Researcher: A glutamate on one of the target's helices has two arginines and a phenylalanine from our nanobody gathered around it. The target is a DUF7344 domain-containing protein from Natronoarchaeum.

Its sequence is: MRSRENYATDAVFECLAESARRAVIEVLCDRTTATLDELADAVAEQGDTRGGPADRLVPELHHRHLPKLADAGLVEYDAEGGVVEATERTRAADVVAQSVEQCSLLSPDVDATGGEPVHLD

The starting nanobody is: QVQLVESGGGLVQPGGRLRLSCAASGFTFGPRNMQWYRQSPGTERELVAAIYNTYGTIDYGDSVKGRFTISRDNAKTTVYLEMNSLKPEDTATYYCSASRFGREYWGRGTQVTVSS

Predicted structure:
């Protein structure tokens, strides 16, 4: 059905709009399987301003991010086991997410003399 | 603490070759993308070569295509730049960078000087 395909495309773009969900996809592309704690660590590596306070990362993954990703077919989430698995669509979503991340990394504020990373708030 | 350490720079004659290395450490998940940039005094930093993600996509700056080769070790924590047919305009500080989860990290750089 054409309408189901259009809905699925919109759902994928909505999923990729948040940096936390892009980090989830990135981990699963590399590892195929990850726990909630591992995914929270990945989100924490992005910096606290984008993922929110660190003590909220696991609840936000469980209640909001992973259900949304699962509904779009981008992950399989076993909530009882706390395990998340890649699907056949995870890699394609990762390619799109990487393109978005590269646009952010083209910021002119990147310092080539070494030092601390530059982050956009 | 994330660290990127470049090595292998030096003085070389035109037409010569060098191999640069960059070792990444301190990443929780390891770096995903690794790149070489270069900068001469008074110029803007430019991309030399990049390896993106586990799919092995490689990109080169136009001025180095066919002369430079980027590669990565099996553990994906070290990136190499083999530089052949070196020219005086390749003289620059060469910086390693790496990214993970949308965050980019930089090394301190290694000097390459091509002079007769």
């Amino acid at each position: 059905m054409r309408s189901r395909e259009n809905y699925a495309t919109d759902a994928v773009f909505e999923c990729l709009a948040e940096s936390a969900r892009r980090a989830v996809i990135e981990v699963l592309c590399d590892r195929t399987t990850a726990t909630l704690d591992e995914l929270a660590d990945a989100v924490a590596e992005q910096g606290d301003t984008r993922g929110g306070p660190a003590d909220r990362l696991v609840p936000e993954l469980h209640h909001r991010h992973l259900p949304k990703l699962a509904d779009a077919g981008l992950v399989e989430y076993d909530a009882e086991g706390g395990v998340v698995e890649a699907t056949e669509r995870t890699r394609a979503a990762d390619v799109v997410a990487q393109s978005v991340e590269q646009c952010s990394l083209l910021s002119p504020d990147v310092d080539a003399t070494g030092g601390e990373p530059v982050h956009l708030d | 603490q994330v660290q990127l350490v470049e090595s292998g720079g030096g003085l070389v004659q035109p037409g010569g070759r060098l191999r640069l290395s960059c070792a990444a450490s301190g990443f929780t998940f390891g770096p995903r993308n690794m790149q070489w940039y270069r900068q001469s005094p008074g110029t803007e930093r430019e991309l030399v070569a990049a390896i993106y993600n586990t799919y092995g996509t490689i990109d080169y700056g136009d001025s180095v295509k066919g002369r430079f080769t980027i590669s990565r070790d099996n553990a994906k924590t070290t990136v190499y730049l083999e530089m052949n047919s070196l020219k005086p305009e390749d003289t620059a500080t060469y910086y390693c960078s790496a990214s993970r989860f949308g965050r980019e990290y930089w090394g301190r750089g290694t000097q390459v000087t091509v002079s007769s």

How do they meet?

Modeller: All the structures and outcomes here are computed predictions, judged at the interface, and nothing is measured. Numbering runs sequentially along each chain, without an antibody scheme. That glutamate is the target's Glu26, which forms salt bridges with the binder's Arg32 in CDR1 and Arg100 in CDR3. The binder's Phe29 and Phe101 rest against the helices nearby, as do Tyr52 and Tyr55 in CDR2.

Researcher: What do F101G and G102A do together in CDR3?

Modeller: The mutant is predicted to bind much more weakly, and has no reliable placement. Phe101 lies against the target's Ala23, Glu26, Val27, Ala42, Glu45 and Gln46, while Gly102 only grazes target Glu101. Losing the ring probably leaves a hollow, but the two replacements cannot be separated.

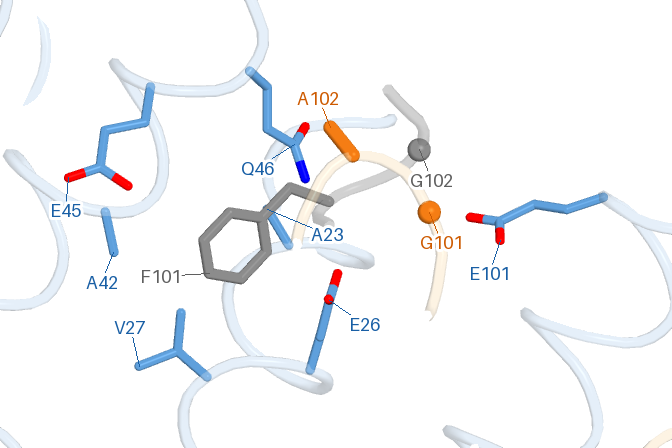
F101G and G102A near target Ala23, Val27, Ala42 and Glu101, with old side chains gray, new ones orange and target residues blue. Each close-up shows one of several predicted models, with close polar atoms joined by dashes; a bond that most other predictions lack is treated as absent in the text.

Researcher: And N33S, in CDR1?

Modeller: It comes out ahead in the prediction and becomes the running best. Asn33 only brushes target Gln98, and serine makes no lasting contact. The binder resettles, adding hydrogen bonds from Arg32 to target Gln98 and from Thr54 to target Asp30, so the benefit seems indirect.

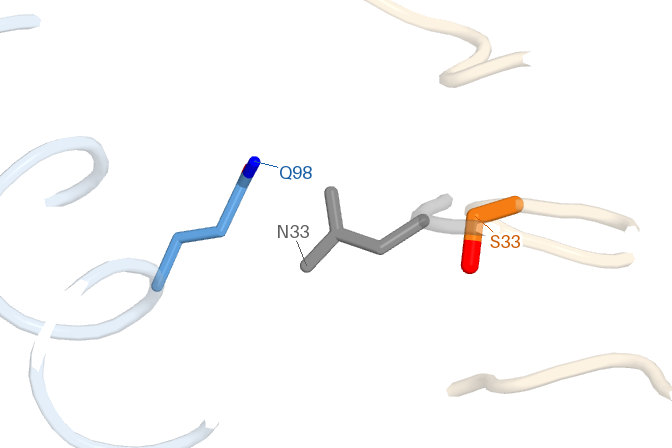
N33S beside target Gln98.

Researcher: What about R103K, in CDR3?

Modeller: Predicted binding is much weaker. Arg103 rests against target Gln46, whereas lysine forms a salt bridge with target Asp48. Arginine's flat end may suit that surface better, though the contacts hardly explain so large a drop.

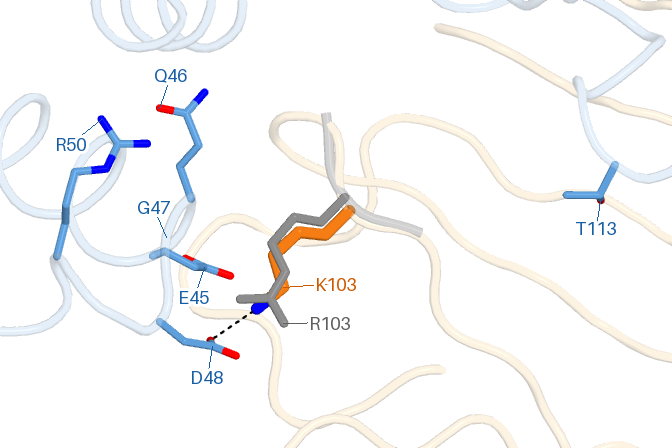
R103K near target Gln46 and Asp48.

Researcher: How does Y52T fare in CDR2?

Modeller: It falls far behind the running best in the prediction. Tyr52 now leans on target Gln98, and with threonine no dependable complex emerges. That lost contact alone says little about why.

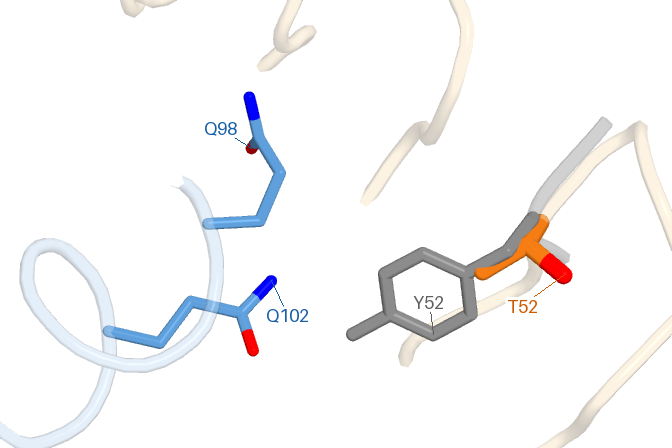
Y52T near target Gln98 and Gln102.

Researcher: And Y55Q, in the same loop?

Modeller: This is predicted to diminish binding. Tyr55 lies along the target's Arg91, Asp94 and Val95 and hydrogen-bonds to Asp94. Glutamine keeps no stable contact, the binder moves, and its Arg32 loses the hydrogen bond to target Gln98. A flexible amide seems a poor substitute for the ring.

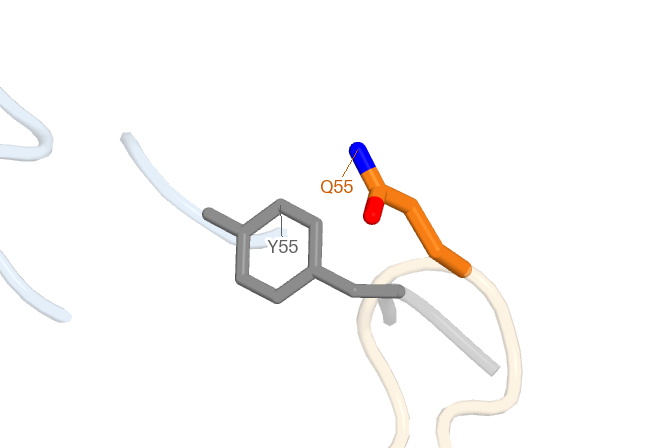
Y55Q, with the old binder laid onto the new pose and no target residue near enough to draw.

Researcher: What happens with F29N in CDR1?

Modeller: It is predicted to bind far more weakly. Phe29 nestles among the target's Val27, Arg31, Asp41 and Ala42, while asparagine offers just a hydrogen bond to Arg31. That probably cannot repay the loss of buried nonpolar surface.

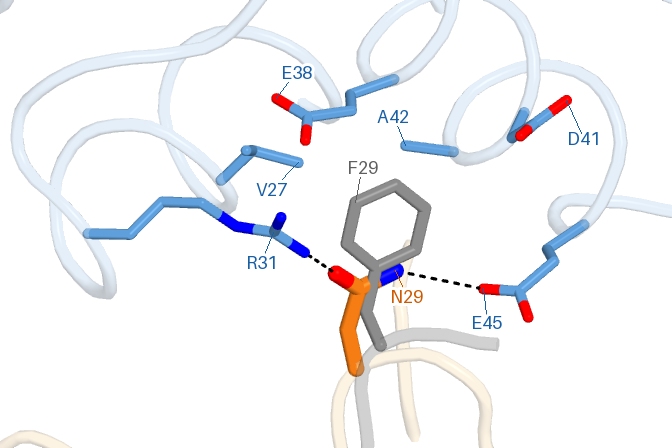
F29N among target Val27, Arg31, Asp41 and Ala42.

Researcher: What does Y55F do?

Modeller: It comes out behind in the prediction. Without the hydroxyl, the hydrogen bond to target Asp94 goes and the ring only skims target Arg91. The binder's Thr54 also loses its bond to target Asp30. The hydroxyl appears to hold the ring in place.

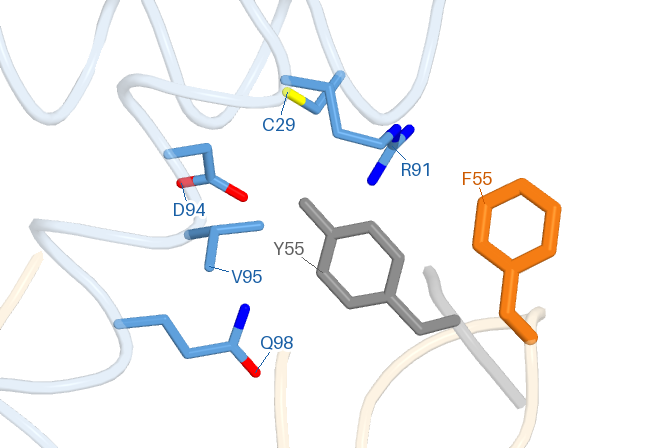
Y55F near target Arg91, Asp94 and Val95.

Researcher: And Y55R?

Modeller: Predicted binding is far weaker, with no trustworthy placement. Arginine could in principle pair with target Asp94, but it gives up tyrosine's ring and may be repelled by target Arg91.

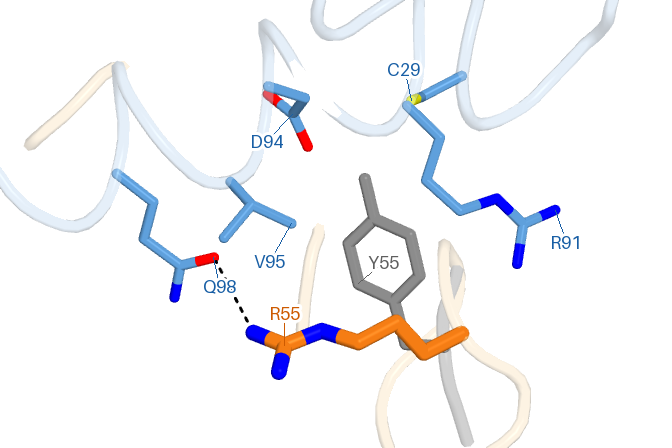
Y55R near target Arg91, Asp94 and Val95.

Researcher: What about Y52N?

Modeller: This mutant is predicted to bind more tightly and becomes the running best, keeping N33S. Asparagine touches target Gln98 more lightly than tyrosine does, the binder shifts, and its Arg32 loses the hydrogen bond to Gln98. The contacts explain neither the gain nor why threonine fares so differently.

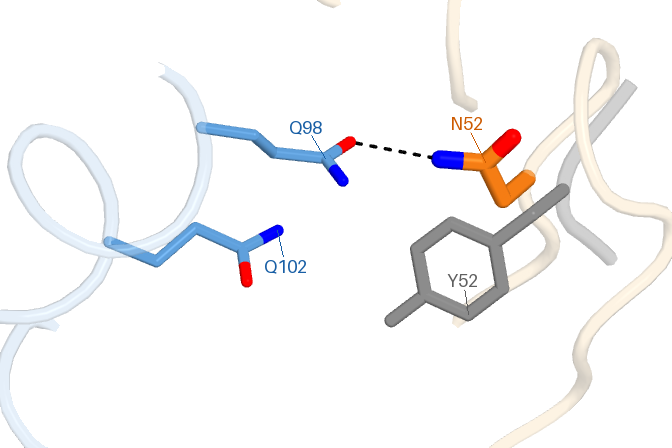
Y52N near target Gln98 and Gln102.

Researcher: How does R100Q do in CDR3?

Modeller: It is predicted to diminish binding greatly. Arg100 forms salt bridges with the target's Glu26 and Asp30, whereas neutral glutamine only grazes its Glu26 and Glu45. The binder moves, and Thr54 loses its bond to target Asp30. This acidic patch seems to need a positive partner.

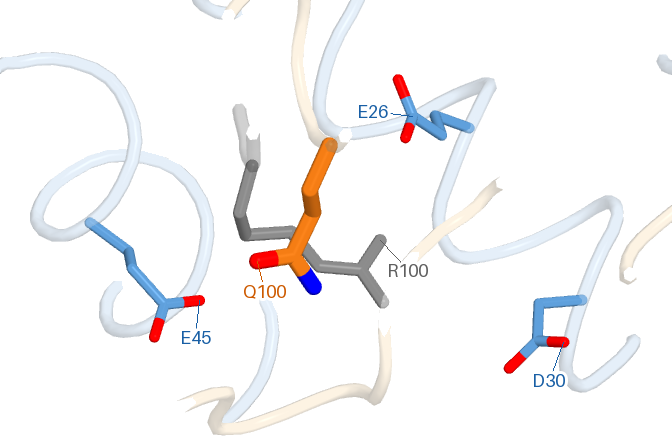
R100Q near target Glu26, Asp30 and Glu45.

Researcher: And F101Y?

Modeller: It comes out far behind in the prediction. Tyrosine meets the same target residues as phenylalanine and keeps the backbone hydrogen bond to Glu26, but loses the one to Gln46. The binder's Arg32 gains a salt bridge to target Asp30, yet its Phe29 leaves target Asp41 and Ala42. The pocket may have no room for a hydroxyl, forcing the binder to tilt.

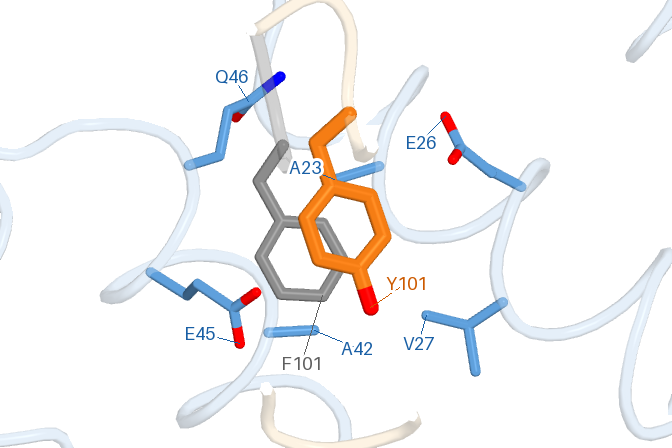
F101Y among target Ala23, Glu26, Val27, Ala42, Glu45 and Gln46.

Researcher: What does R103Y give?

Modeller: Weaker predicted binding. Arg103 now lies against the target's Gln46 and Asp48. Tyrosine keeps Gln46 and trades Asp48 for Gly47 and Pro117 as the binder repositions. Those contacts do not make the reason clear.

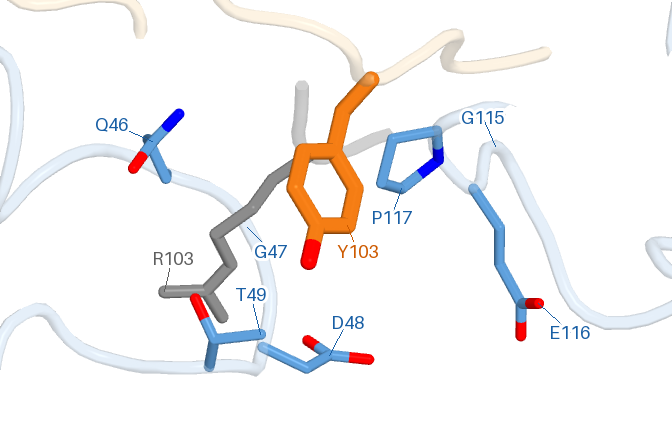
R103Y near target Gln46, Gly47, Asp48 and Pro117.

Researcher: And R100L?

Modeller: The mutant is predicted to bind much more weakly, and finds no convincing position. Leucine cannot form arginine's salt bridges with target Glu26 and Asp30. As with glutamine, the missing charge is the likely cause.

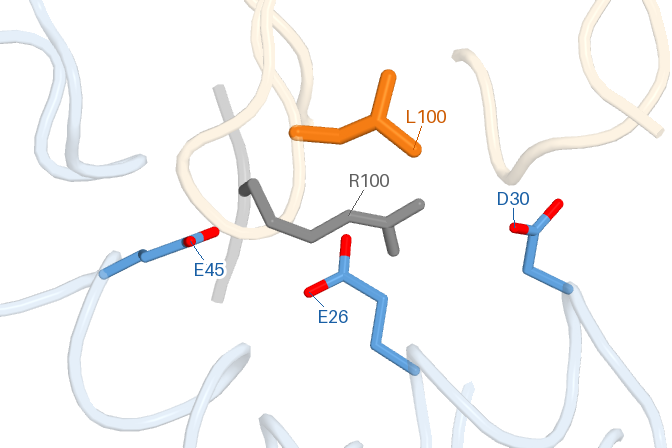
R100L near target Glu26, Asp30 and Glu45.

Researcher: What about Y55D with G102H?

Modeller: Predicted binding is much weaker, and the complex is uncertain. Aspartate puts a negative charge where Tyr55 bonds to target Asp94, and histidine adds bulk where Gly102 skims target Glu26 and Glu101. Either could be responsible.

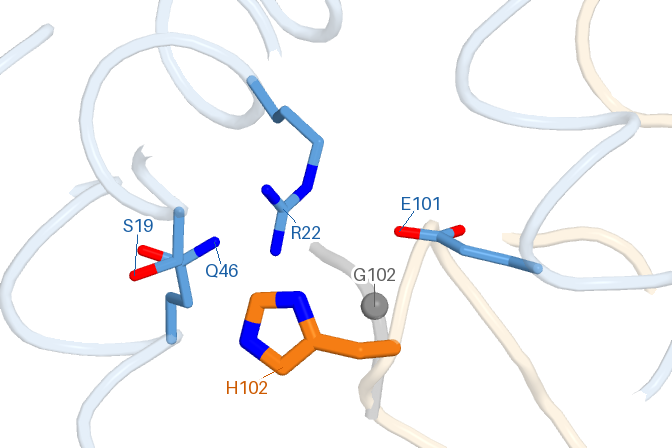
G102H near target Ser19, Arg22, Gln46 and Glu101, with the mutant laid onto the earlier pose.

Researcher: And G102R alone?

Modeller: It is predicted to diminish binding sharply. Arginine reaches further than glycine, lying against target Glu101 and hydrogen-bonding to its backbone. The binder shifts, its Arg32 regains the bond to target Gln98, and its Arg103 leaves target Gln46. The loop may depend on glycine's small size or flexibility.

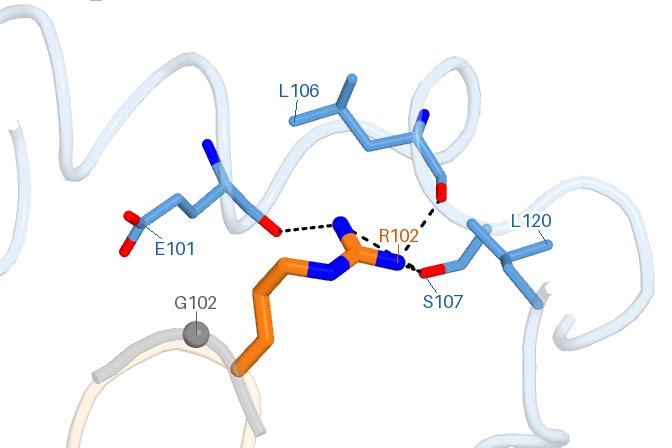
G102R near target Glu101, Leu106, Ser107 and Leu120.

Researcher: How does T54F fare in CDR2?

Modeller: It comes out far behind in the prediction. Thr54 touches target Cys29 and hydrogen-bonds to target Asp30. Phenylalanine covers both, plus target Glu26, but cannot make that bond. The binder moves and its Arg32 no longer nestles against Glu26, suggesting that the ring crowds this polar patch.

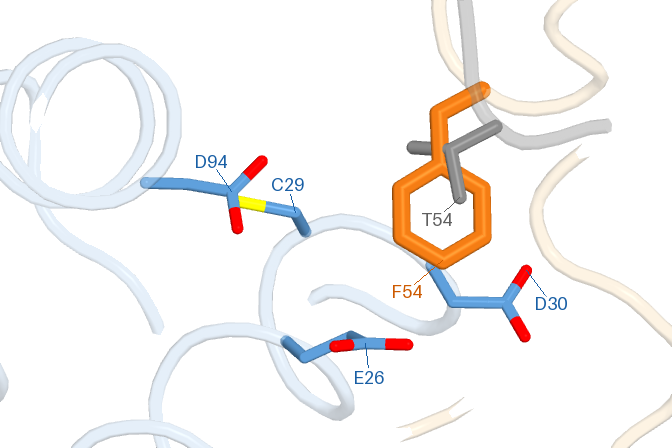
T54F near target Glu26, Cys29 and Asp30.

Researcher: What do R100Y and F101R do together?

Modeller: This mutant is predicted to bind far more weakly, with no credible placement. It removes the arginine paired with target Glu26 and Asp30 and puts a charge in the phenylalanine's pocket. Each kind of side chain probably belongs where it starts, though their shares of the loss are unknown.

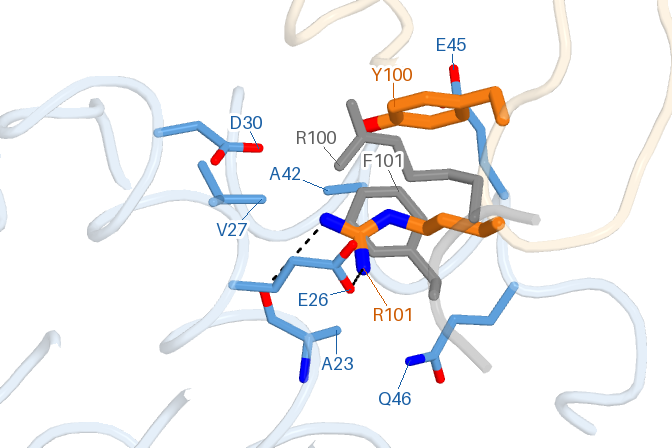
R100Y and F101R near target Glu26, Val27, Asp30 and Ala42.

Researcher: And R103L with E104Q, both in CDR3?

Modeller: The pair is predicted to boost binding, and this mutant becomes the running best. Arg103 lies against target Gln46 and Asp48, whereas leucine meets Pro117 and His119 in the target's tail. Glu104 has no lasting contact, but glutamine touches target Leu120 and pairs backbone to backbone with target Val118.

As the binder shifts, its Thr54 leaves target Cys29 and its framework joins in. Tyr37 touches target Pro108 and bonds to the backbone of target Leu105, while Arg45 bonds to that of target Ala112. The gain plausibly comes from holding the tail, but neither replacement can be credited alone.

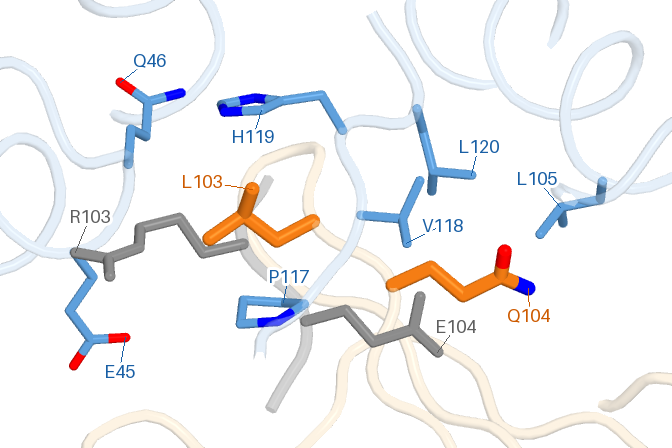
R103L and E104Q near target Pro117, Val118, His119 and Leu120.

Researcher: What does L103K do from there?

Modeller: Predicted binding is much weaker. Lysine turns to target Gln46, abandoning leucine's contacts with target Pro117 and His119. The binder's Gly102 and Gln104 both lose target Leu120, and its Arg45 loses target Ala112. Leucine thus seems to help secure the tail, at least alongside Gln104.

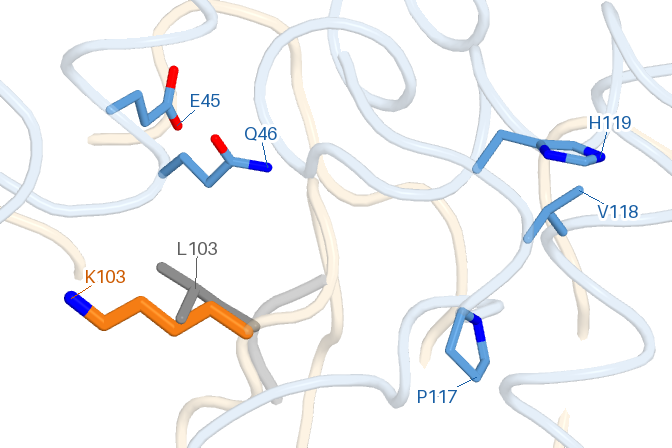
L103K near target Gln46, Pro117 and His119.

Researcher: Which design is best overall?

Modeller: The one carrying N33S, Y52N, R103L and E104Q. It comes out far ahead of the start in the prediction, with a confidently modelled interface.

Its sequence is: QVQLVESGGGLVQPGGRLRLSCAASGFTFGPRSMQWYRQSPGTERELVAAINNTYGTIDYGDSVKGRFTISRDNAKTTVYLEMNSLKPEDTATYYCSASRFGLQYWGRGTQVTVSS

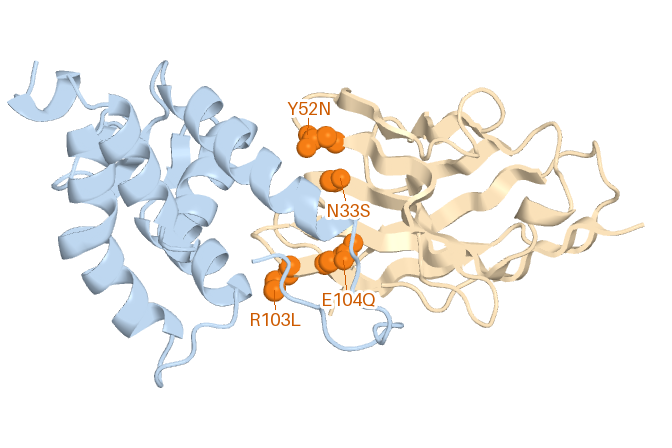
The whole final complex, with the target pale blue, the binder pale orange and side chains that differ from the start as orange spheres.

Researcher: So what does this target want from a binder?

Modeller: The predictions favor phenylalanines at binder positions 29 and 101, flanking the target's Val27 and Ala42. They favor arginine at 100 for the target's Glu26 and Asp30, with the untested Arg32 bridging target Glu26 and Asp94. In CDR2, the binder's Thr54 and Tyr55 supply hydroxyls to target Asp30 and Asp94. The binder's Ser33 and Asn52 seem to help indirectly. Its Gly102, Leu103 and Gln104 hold the target's tail through backbone hydrogen bonds and close side-chain contact, supported by the framework.

On the binder, the predictions argue against polar substitutes for either phenylalanine, an uncharged residue at 100, bulk at 54 or 102, threonine at 52, lysine or tyrosine at 103, and giving up tyrosine at 55. A new salt bridge or hydrogen bond is little reason to expect tighter binding if it unsettles the contacts around it.